Student: Which surface of the target, a molybdopterin-guanine dinucleotide biosynthesis protein B (MobB) domain-containing protein, does this minibinder cover?

Target: MLDDTLSILQVVGYQNSGKTSLIEKLCQLAVLDELKLGCFKHHGHGGKPDRLLKEKDTDRYVGAGAFAAGVEGEGEFHFSMQHITLKQLLNMCQHLPLDAILIEGYKQAPYRKIVCVKNEEELIDLSALSNIQAAIYFSQEFQLTKNYSFPVFSAFEKDAHTFCYNLLKGGGSI

Starting binder: MMEVFAAIAVEFKSIDERVEFFLQLFKKAFKGDDVTVTRRGNEIIIDYPDGKTDIIRVVDKDDLNN

Predicted structure:
């Protein structure tokens, strides 16, 4: 059973679509705002995960005793699980002191999601996913030829990060 | 398949406390699913009903930095 107060937001898109960059930015904002954020990634292909994939910066934990996604320090861990379901993951999160959950991937799951795209062809392909709150593109050369039922932002616009962060912080549907 | 990379707002006094915290966390996550969660030193072993296993290695910050 899931905690109804826990905010869940998915970030989905093809490889190299900017998902990780958006997630890193949202994690940084959560640290500054003291939002307790858990970040999780769905690895869609088989193979052995890299247990120590990234080095992390600790200084933005800022000595405030606050928590920060994606950085080293006490309270940070990295693990890989081949057999956990999304439901089991969310059950786990009920017992963590979290305000919000960012999930990278699981695009067929029904939660509110941001789609990250490199071009309009990807956006058209992904636009049928359920519960899309916005699309974010990481190209200055991106031009829309279609209307969408959700806002489309350049990742380089201040409003893009603010919009996504407010979704995460608000905990409800928009 | 899931790769978990998380910064979770929990303070621990020792690696033993960290291991125990995650041991209980995973036990709660799998409650009712016929999954066995046990501790082996600094590892948490998750045995699924189909015979598959996940092993979670809990490390100290110092062990990450050589």
């Amino acid at each position: 059973m899931l905690d109804d107060t826990l905010s869940i937001l998915q970030v989905v898109g093809y490889q190299n679509s900017g998902k990780t960059s958006l997630i890193e930015k949202l994690c940084q904002l959560a640290v500054l705002d003291e939002l307790k954020l858990g970040c999780f990634k769905h690895h869609g292909h088989g193979g052995k995960p890299d247990r120590l994939l990234k080095e992390k910066d600790t200084d933005r934990y800022v000595g405030a005793g606050a928590f920060a996604a994606g950085v080293e320090g006490e309270g940070e861990f990295h693990f890989s699980m081949q057999h956990i379901t999304l439901k089991q993951l969310l059950n786990m999160c009920q017992h963590l002191p979290l305000d919000a959950i960012l999930i990278e991937g699981y695009k067929q799951a029904p939660y509110r999601k941001i789609v990250c795209v490199k071009n309009e062809e990807e956006l058209i392909d992904l636009s049928a996913l359920s519960n899309i709150q916005a699309a974010i593109y990481f190209s200055q050369e991106f031009q829309l030829t279609k209307n969408y039922s959700f806002p489309v932002f350049s990742a380089f616009e201040k409003d893009a990060h603010t919009f996504c962060y407010n979704l995460l912080k608000g905990g409800g549907s928009i | 398949m899931m790769e978990v990379f998380a910064a979770i707002a929990v303070e621990f006094k020792s690696i033993d406390e960290r291991v125990e915290f995650f041991l209980q966390l995973f036990k709660k996550a799998f409650k009712g699913d016929d999954v066995t969660v046990t501790r082996r030193g600094n590892e948490i072993i998750i045995d699924y009903p189909d015979g598959k296993t996940d092993i979670i290695r809990v490390v100290d910050k110092d062990d990450l930095n050589n």

Tutor: Its first strand pairs with target strands around Lys41 and Phe79, while its first helix covers a greasy patch around target Met92 and Leu96. All structures and verdicts here are computed predictions, not laboratory measurements. Each step swaps binder residues in the template, the best design so far.

Student: What about p.Ala6Leu, p.Ala7Arg and p.Ile8Thr, at the first strand's end?

Tutor: They rank better and become the template. Leu6 keeps its backbone pairing and adds packing against target Phe40, Phe77, Phe79 and Leu96. Arg7 forms salt bridges to target Glu74 and Glu76, which alanine cannot. Thr8 gives up isoleucine's packing but still bonds to target Gly75. Credit cannot be divided.

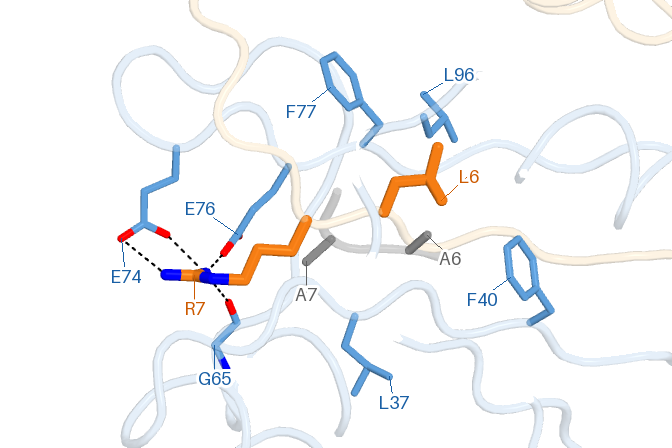
The p.Ala6Leu and p.Ala7Arg swaps near target Phe40, Glu76 and Phe77, with old side chains gray, new ones orange and target residues blue. The close-ups each come from a single predicted structure, whose polar contacts are dashed; some don't hold up in repeat predictions, and the text doesn't count them.

Student: And p.Phe5Ser, p.Thr53Ile and p.Ile56Met?

Tutor: They are predicted to be harmless, without displacing the template. Ser5 trades ring packing for a hydrogen bond to target His78, keeping the backbone pairing. In the fourth strand, position 53 stays peripheral and Met56 loses packing on target Met81.

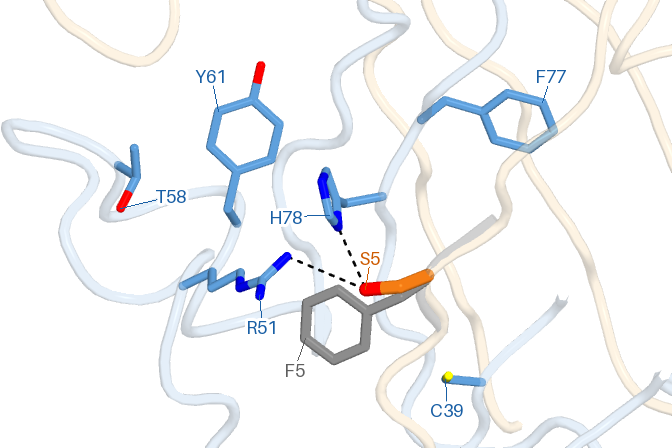
The p.Phe5Ser swap near target Cys39 and His78.

Student: How do p.Arg7Ala and p.Phe21Tyr fare?

Tutor: The pair ranks worse and is dropped. Ala7 forfeits the salt bridges, while Tyr21, in the first helix, only grazes target Leu96, where phenylalanine packed. Lost charge pairing or a hydroxyl beside a greasy patch could be responsible.

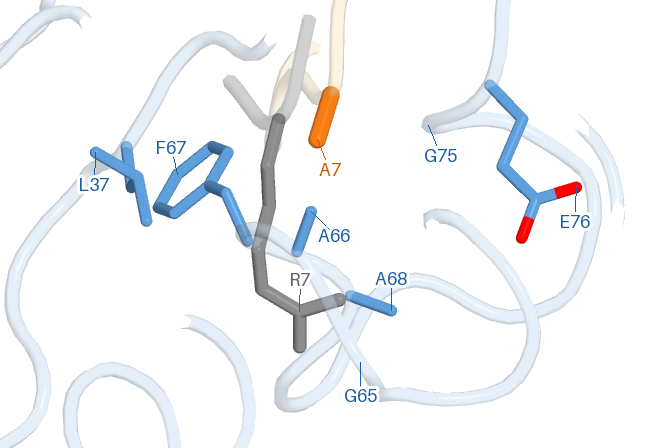
The p.Arg7Ala swap near target Leu37 and Glu76.

Student: What of p.Glu3Asp with p.Asp54Val?

Tutor: That is predicted to be harmful, so the template stays. Glu3 hydrogen-bonded to target His43, and Asp54 to the backbone of target Gln82 and His83, which valine's side chain cannot do. The variant has no reliable placement, so its contacts are unknown.

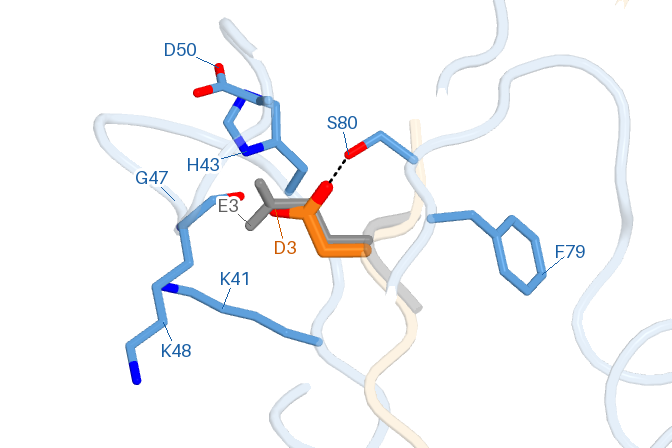
The p.Glu3Asp swap near target Lys41 and His43.

Student: Next, p.Phe22Leu, p.Lys28Asn and p.Lys52His?

Tutor: They rank worse and are discarded. Asn28 and His52 still touch target His95 and His83, respectively. Leu22, in the first helix, keeps target Phe77 but loses Phe79, so the smaller side chain may fill this aromatic patch less well.

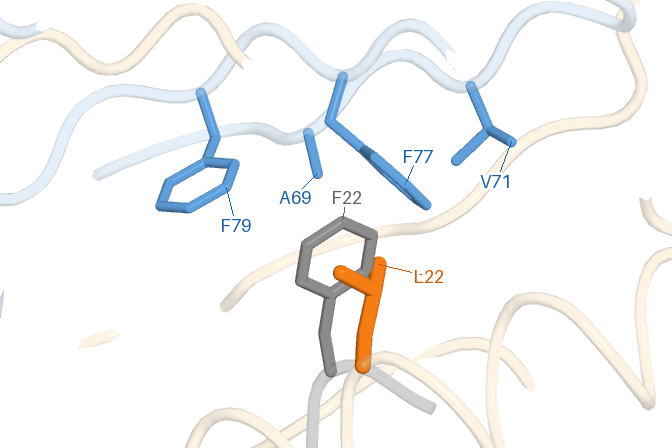
The p.Phe22Leu swap near target Phe77 and Phe79.

Student: What happens with p.Glu3Phe, p.Glu11Asp and p.Ala29Thr?

Tutor: The ranking holds level, and so does the template. Phe3 exchanges target His43 for packing on target Leu52 and His78, with backbone pairing intact. Loop position 11 hardly participates, and Thr29 stays on target Met92 while adding a backbone bond to Asn91.

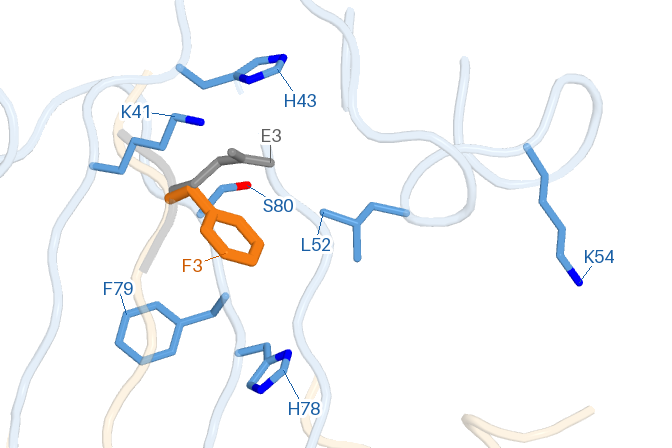
The p.Glu3Phe swap near target His43, Leu52 and His78.

Student: And p.Val59Ile alone, in the fourth strand?

Tutor: It is predicted to be harmless, but is not adopted. Both side chains merely brush the area around target Ala69, so the extra carbon seems to have little to grip.

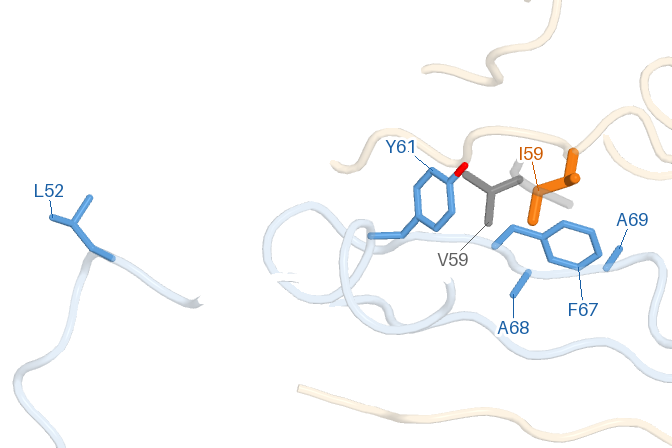
The p.Val59Ile swap near target Ala68 and Ala69.

Student: How about p.Leu25Ser, p.Ile46Leu and p.Leu64Glu?

Tutor: These rank worse and are left behind, with no dependable model of the complex. Leu25 lay against target Met92, His95 and Leu96, whereas the other two contributed little contact. Small, polar serine on that patch is the likeliest cause, though it is not isolated.

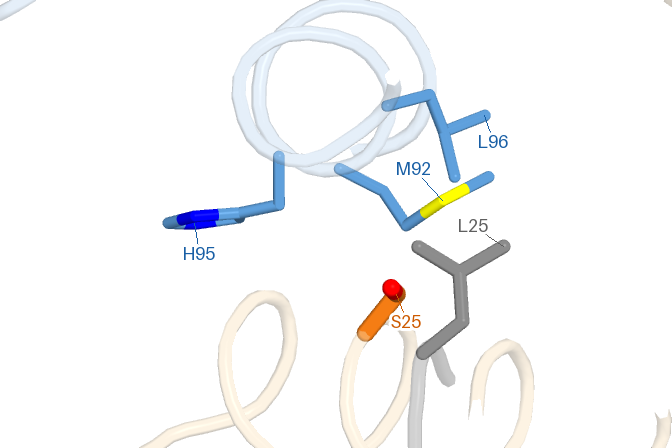
The p.Leu25Ser swap near target Met92, His95 and Leu96.

Student: What does p.Lys52Ala do?

Tutor: It leaves the ranking about even and the template unchanged. Alanine still touches target His83 from the fourth strand, suggesting that lysine's length and charge are dispensable.

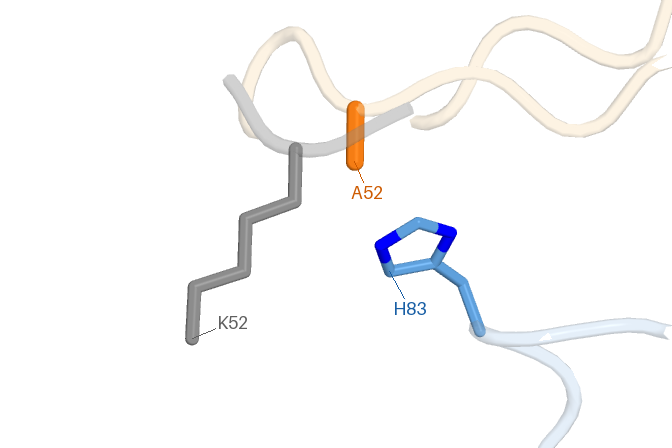
The p.Lys52Ala swap beside target His83.

Student: And nearby p.Asp54Ala?

Tutor: This one is predicted to be harmful and is rejected. Ala54 touches target Phe67 but loses the packing on target Met81, Gln82 and His83 and the hydrogen bonds to that loop. Aspartate's carboxylate probably anchors the loop's backbone, which also fits the earlier valine result.

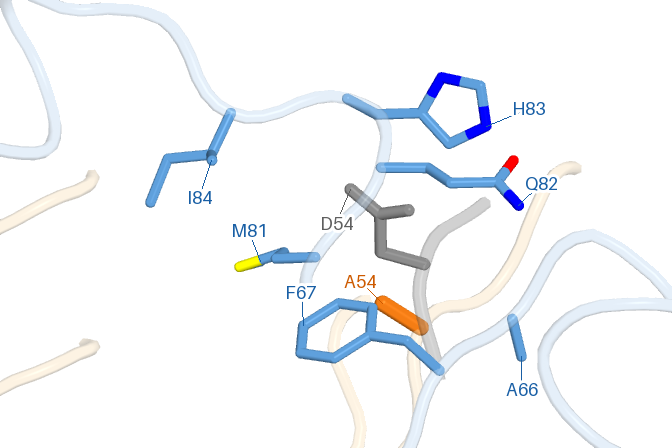
The p.Asp54Ala swap near target Phe67, Gln82 and His83.

Student: What about p.Val10Leu, p.Arg18Lys and p.Val59Ile?

Tutor: Together they rank far better, making a new template. Loop residue Leu10 packs against target Phe77 and Pro97 and bonds to the Gly75 backbone, which valine only skimmed. Lys18, in the first helix, reaches target Phe77, where arginine had no lasting contact. Ile59 was neutral alone, so the other two probably drive the gain.

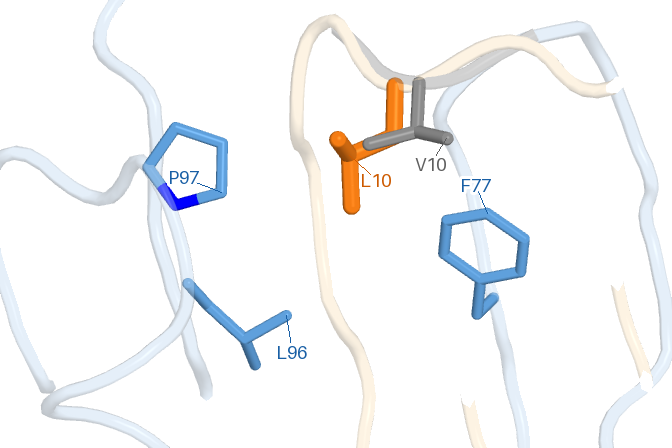
The p.Val10Leu swap near target Phe77, Leu96 and Pro97.

Student: Then p.Glu3Asp, p.Lys18Ala and p.Tyr48Glu?

Tutor: They rank worse and are not kept. Asp3 retains its backbone pairing and bonds to target Ser80, but Ala18 leaves target Phe77 for Phe67. Glu48, in the third strand, loses tyrosine's packing on target His83 and its bond to the Ile84 backbone. Either loss could matter.

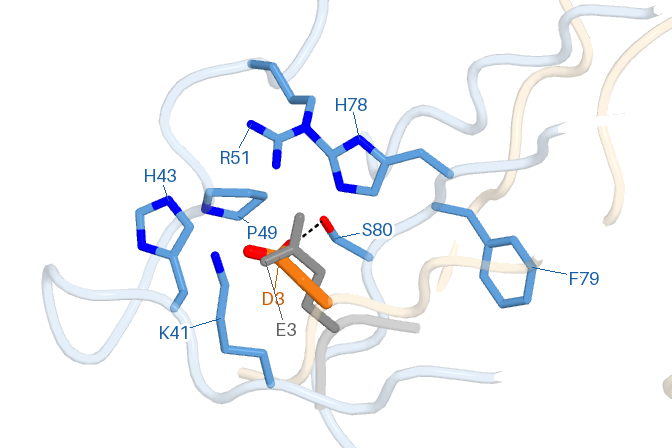
The p.Glu3Asp swap near target Lys41, His43 and Ser80.

Student: How do p.Met2Val and p.Phe30Val do?

Tutor: They are predicted to be harmless, and the template stands. Val2 keeps target Leu89 but loses Phe40, Ile84 and Tyr106. Val30, in the first helix, keeps target Gln88 but releases Ile84, which binder Phe26 and Tyr48 now pack against, perhaps compensating.

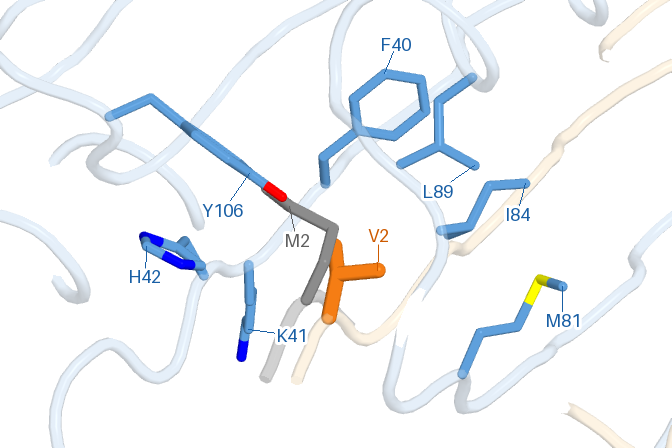
The p.Met2Val swap near target Phe40, Ile84 and Leu89.

Student: And p.Met2Val with p.Ala9Gly?

Tutor: This pairing ranks better and becomes the template. Val2 again sheds packing. Gly9 gains a backbone bond to target Gly75 as binder Leu10 loses its own, and binder Thr8 settles against target Leu96 and Leu98. Glycine's flexibility may reseat the loop, though neither swap is tested alone.

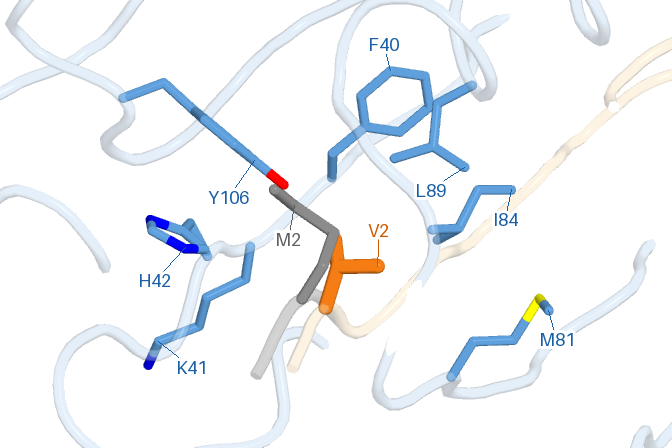
The p.Met2Val swap near target Met81, Leu89 and Tyr106.

Student: What about p.Leu6Arg, p.Phe22Met and p.Lys61Glu?

Tutor: They rank far worse and are abandoned. Arg6 leaves target Phe77 and Leu96 for Glu76, and its backbone pairs with target Leu37 instead, suggesting a displaced strand. Met22 also leaves target Phe77. Glu61, in the second helix, loses lysine's salt bridges to target Glu74 and Glu76. Each could contribute.

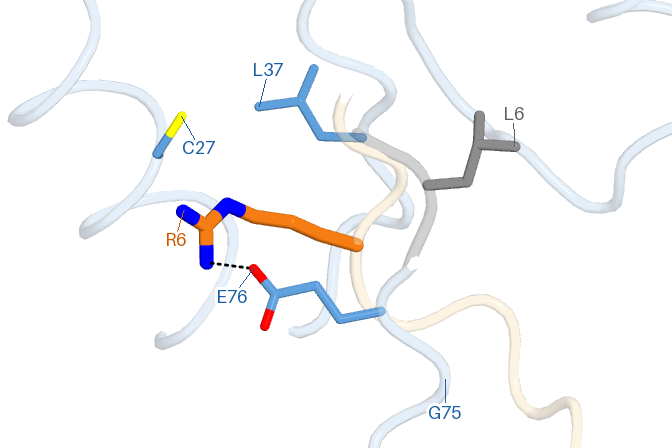
The p.Leu6Arg swap near target Leu37 and Glu76, with the old binder overlaid on the new pose.

Student: And p.Phe30Val by itself?

Tutor: It is predicted to be helpful and joins the template. Val30 again keeps target Gln88, while binder Phe26 gains target Ile84 and binder Tyr48 bonds to its backbone. Less bulk may let these neighbours settle. The earlier combination with Val2 was neutral, so the benefit may depend on Gly9.

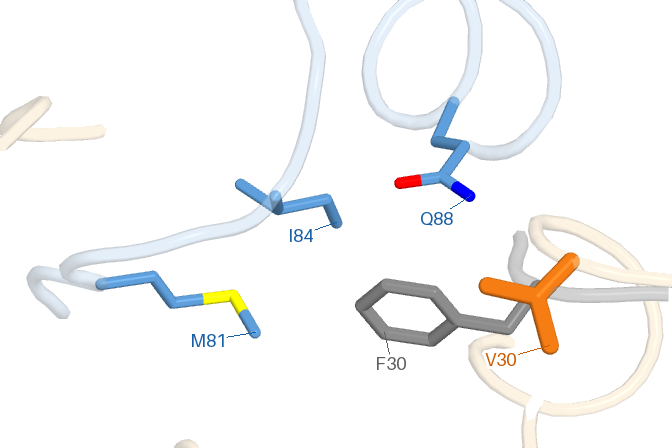
The p.Phe30Val swap near target Ile84 and Gln88.

Student: What of p.Leu10Tyr and p.Lys18Arg?

Tutor: They rank worse, leaving the template in place. Tyr10 still packs on target Pro97 and adds a backbone bond to Gly75. Arg18 keeps the salt bridge that lysine now makes to target Glu72, but loses the bond to its backbone. Binder Ile55 and Arg57 slip off target Phe67. These changes do not clearly explain the result.

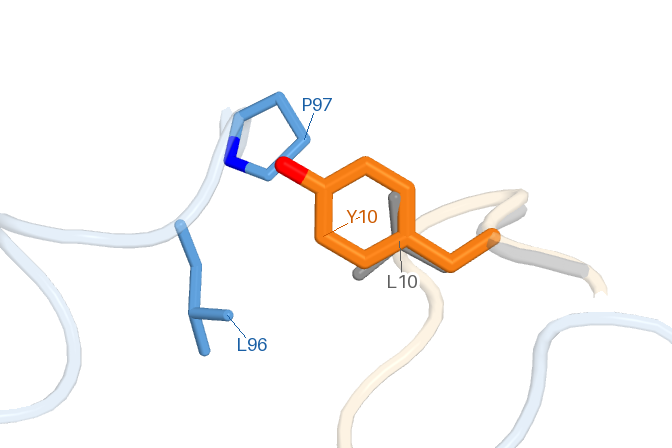
The p.Leu10Tyr swap near target Leu96 and Pro97.

Student: Which design is best overall?

Tutor: The template completed by p.Phe30Val ranks far better than the start, with a confidently predicted interface.

Final binder: MVEVFLRTGLEFKSIDEKVEFFLQLFKKAVKGDDVTVTRRGNEIIIDYPDGKTDIIRVIDKDDLNN

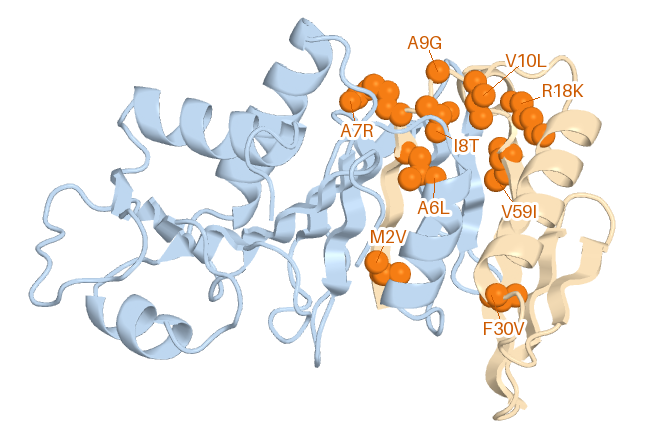
The final complex, with the target pale blue, the binder pale orange and side chains differing from the start as orange spheres.

Student: So what does this target want?

Tutor: The predictions favor backbone pairing through the binder's first strand, and hydrophobic Leu6, Leu10, Phe22 and Leu25 against the target surface of Phe77, Met92, Leu96 and Pro97. Binder Arg7, Lys18 and Lys61 suit the target's acidic Glu72, Glu74 and Glu76. Most of this evidence comes from grouped swaps. Single swaps support binder Asp54 against the target's Gln82 loop and, with Gly9 present, compact Val30. Binder positions 5, 52 and 59 appear tolerant. The predictions discourage charge at binder position 6, a small polar residue at 25, an acid at 61 and removing the carboxylate at 54.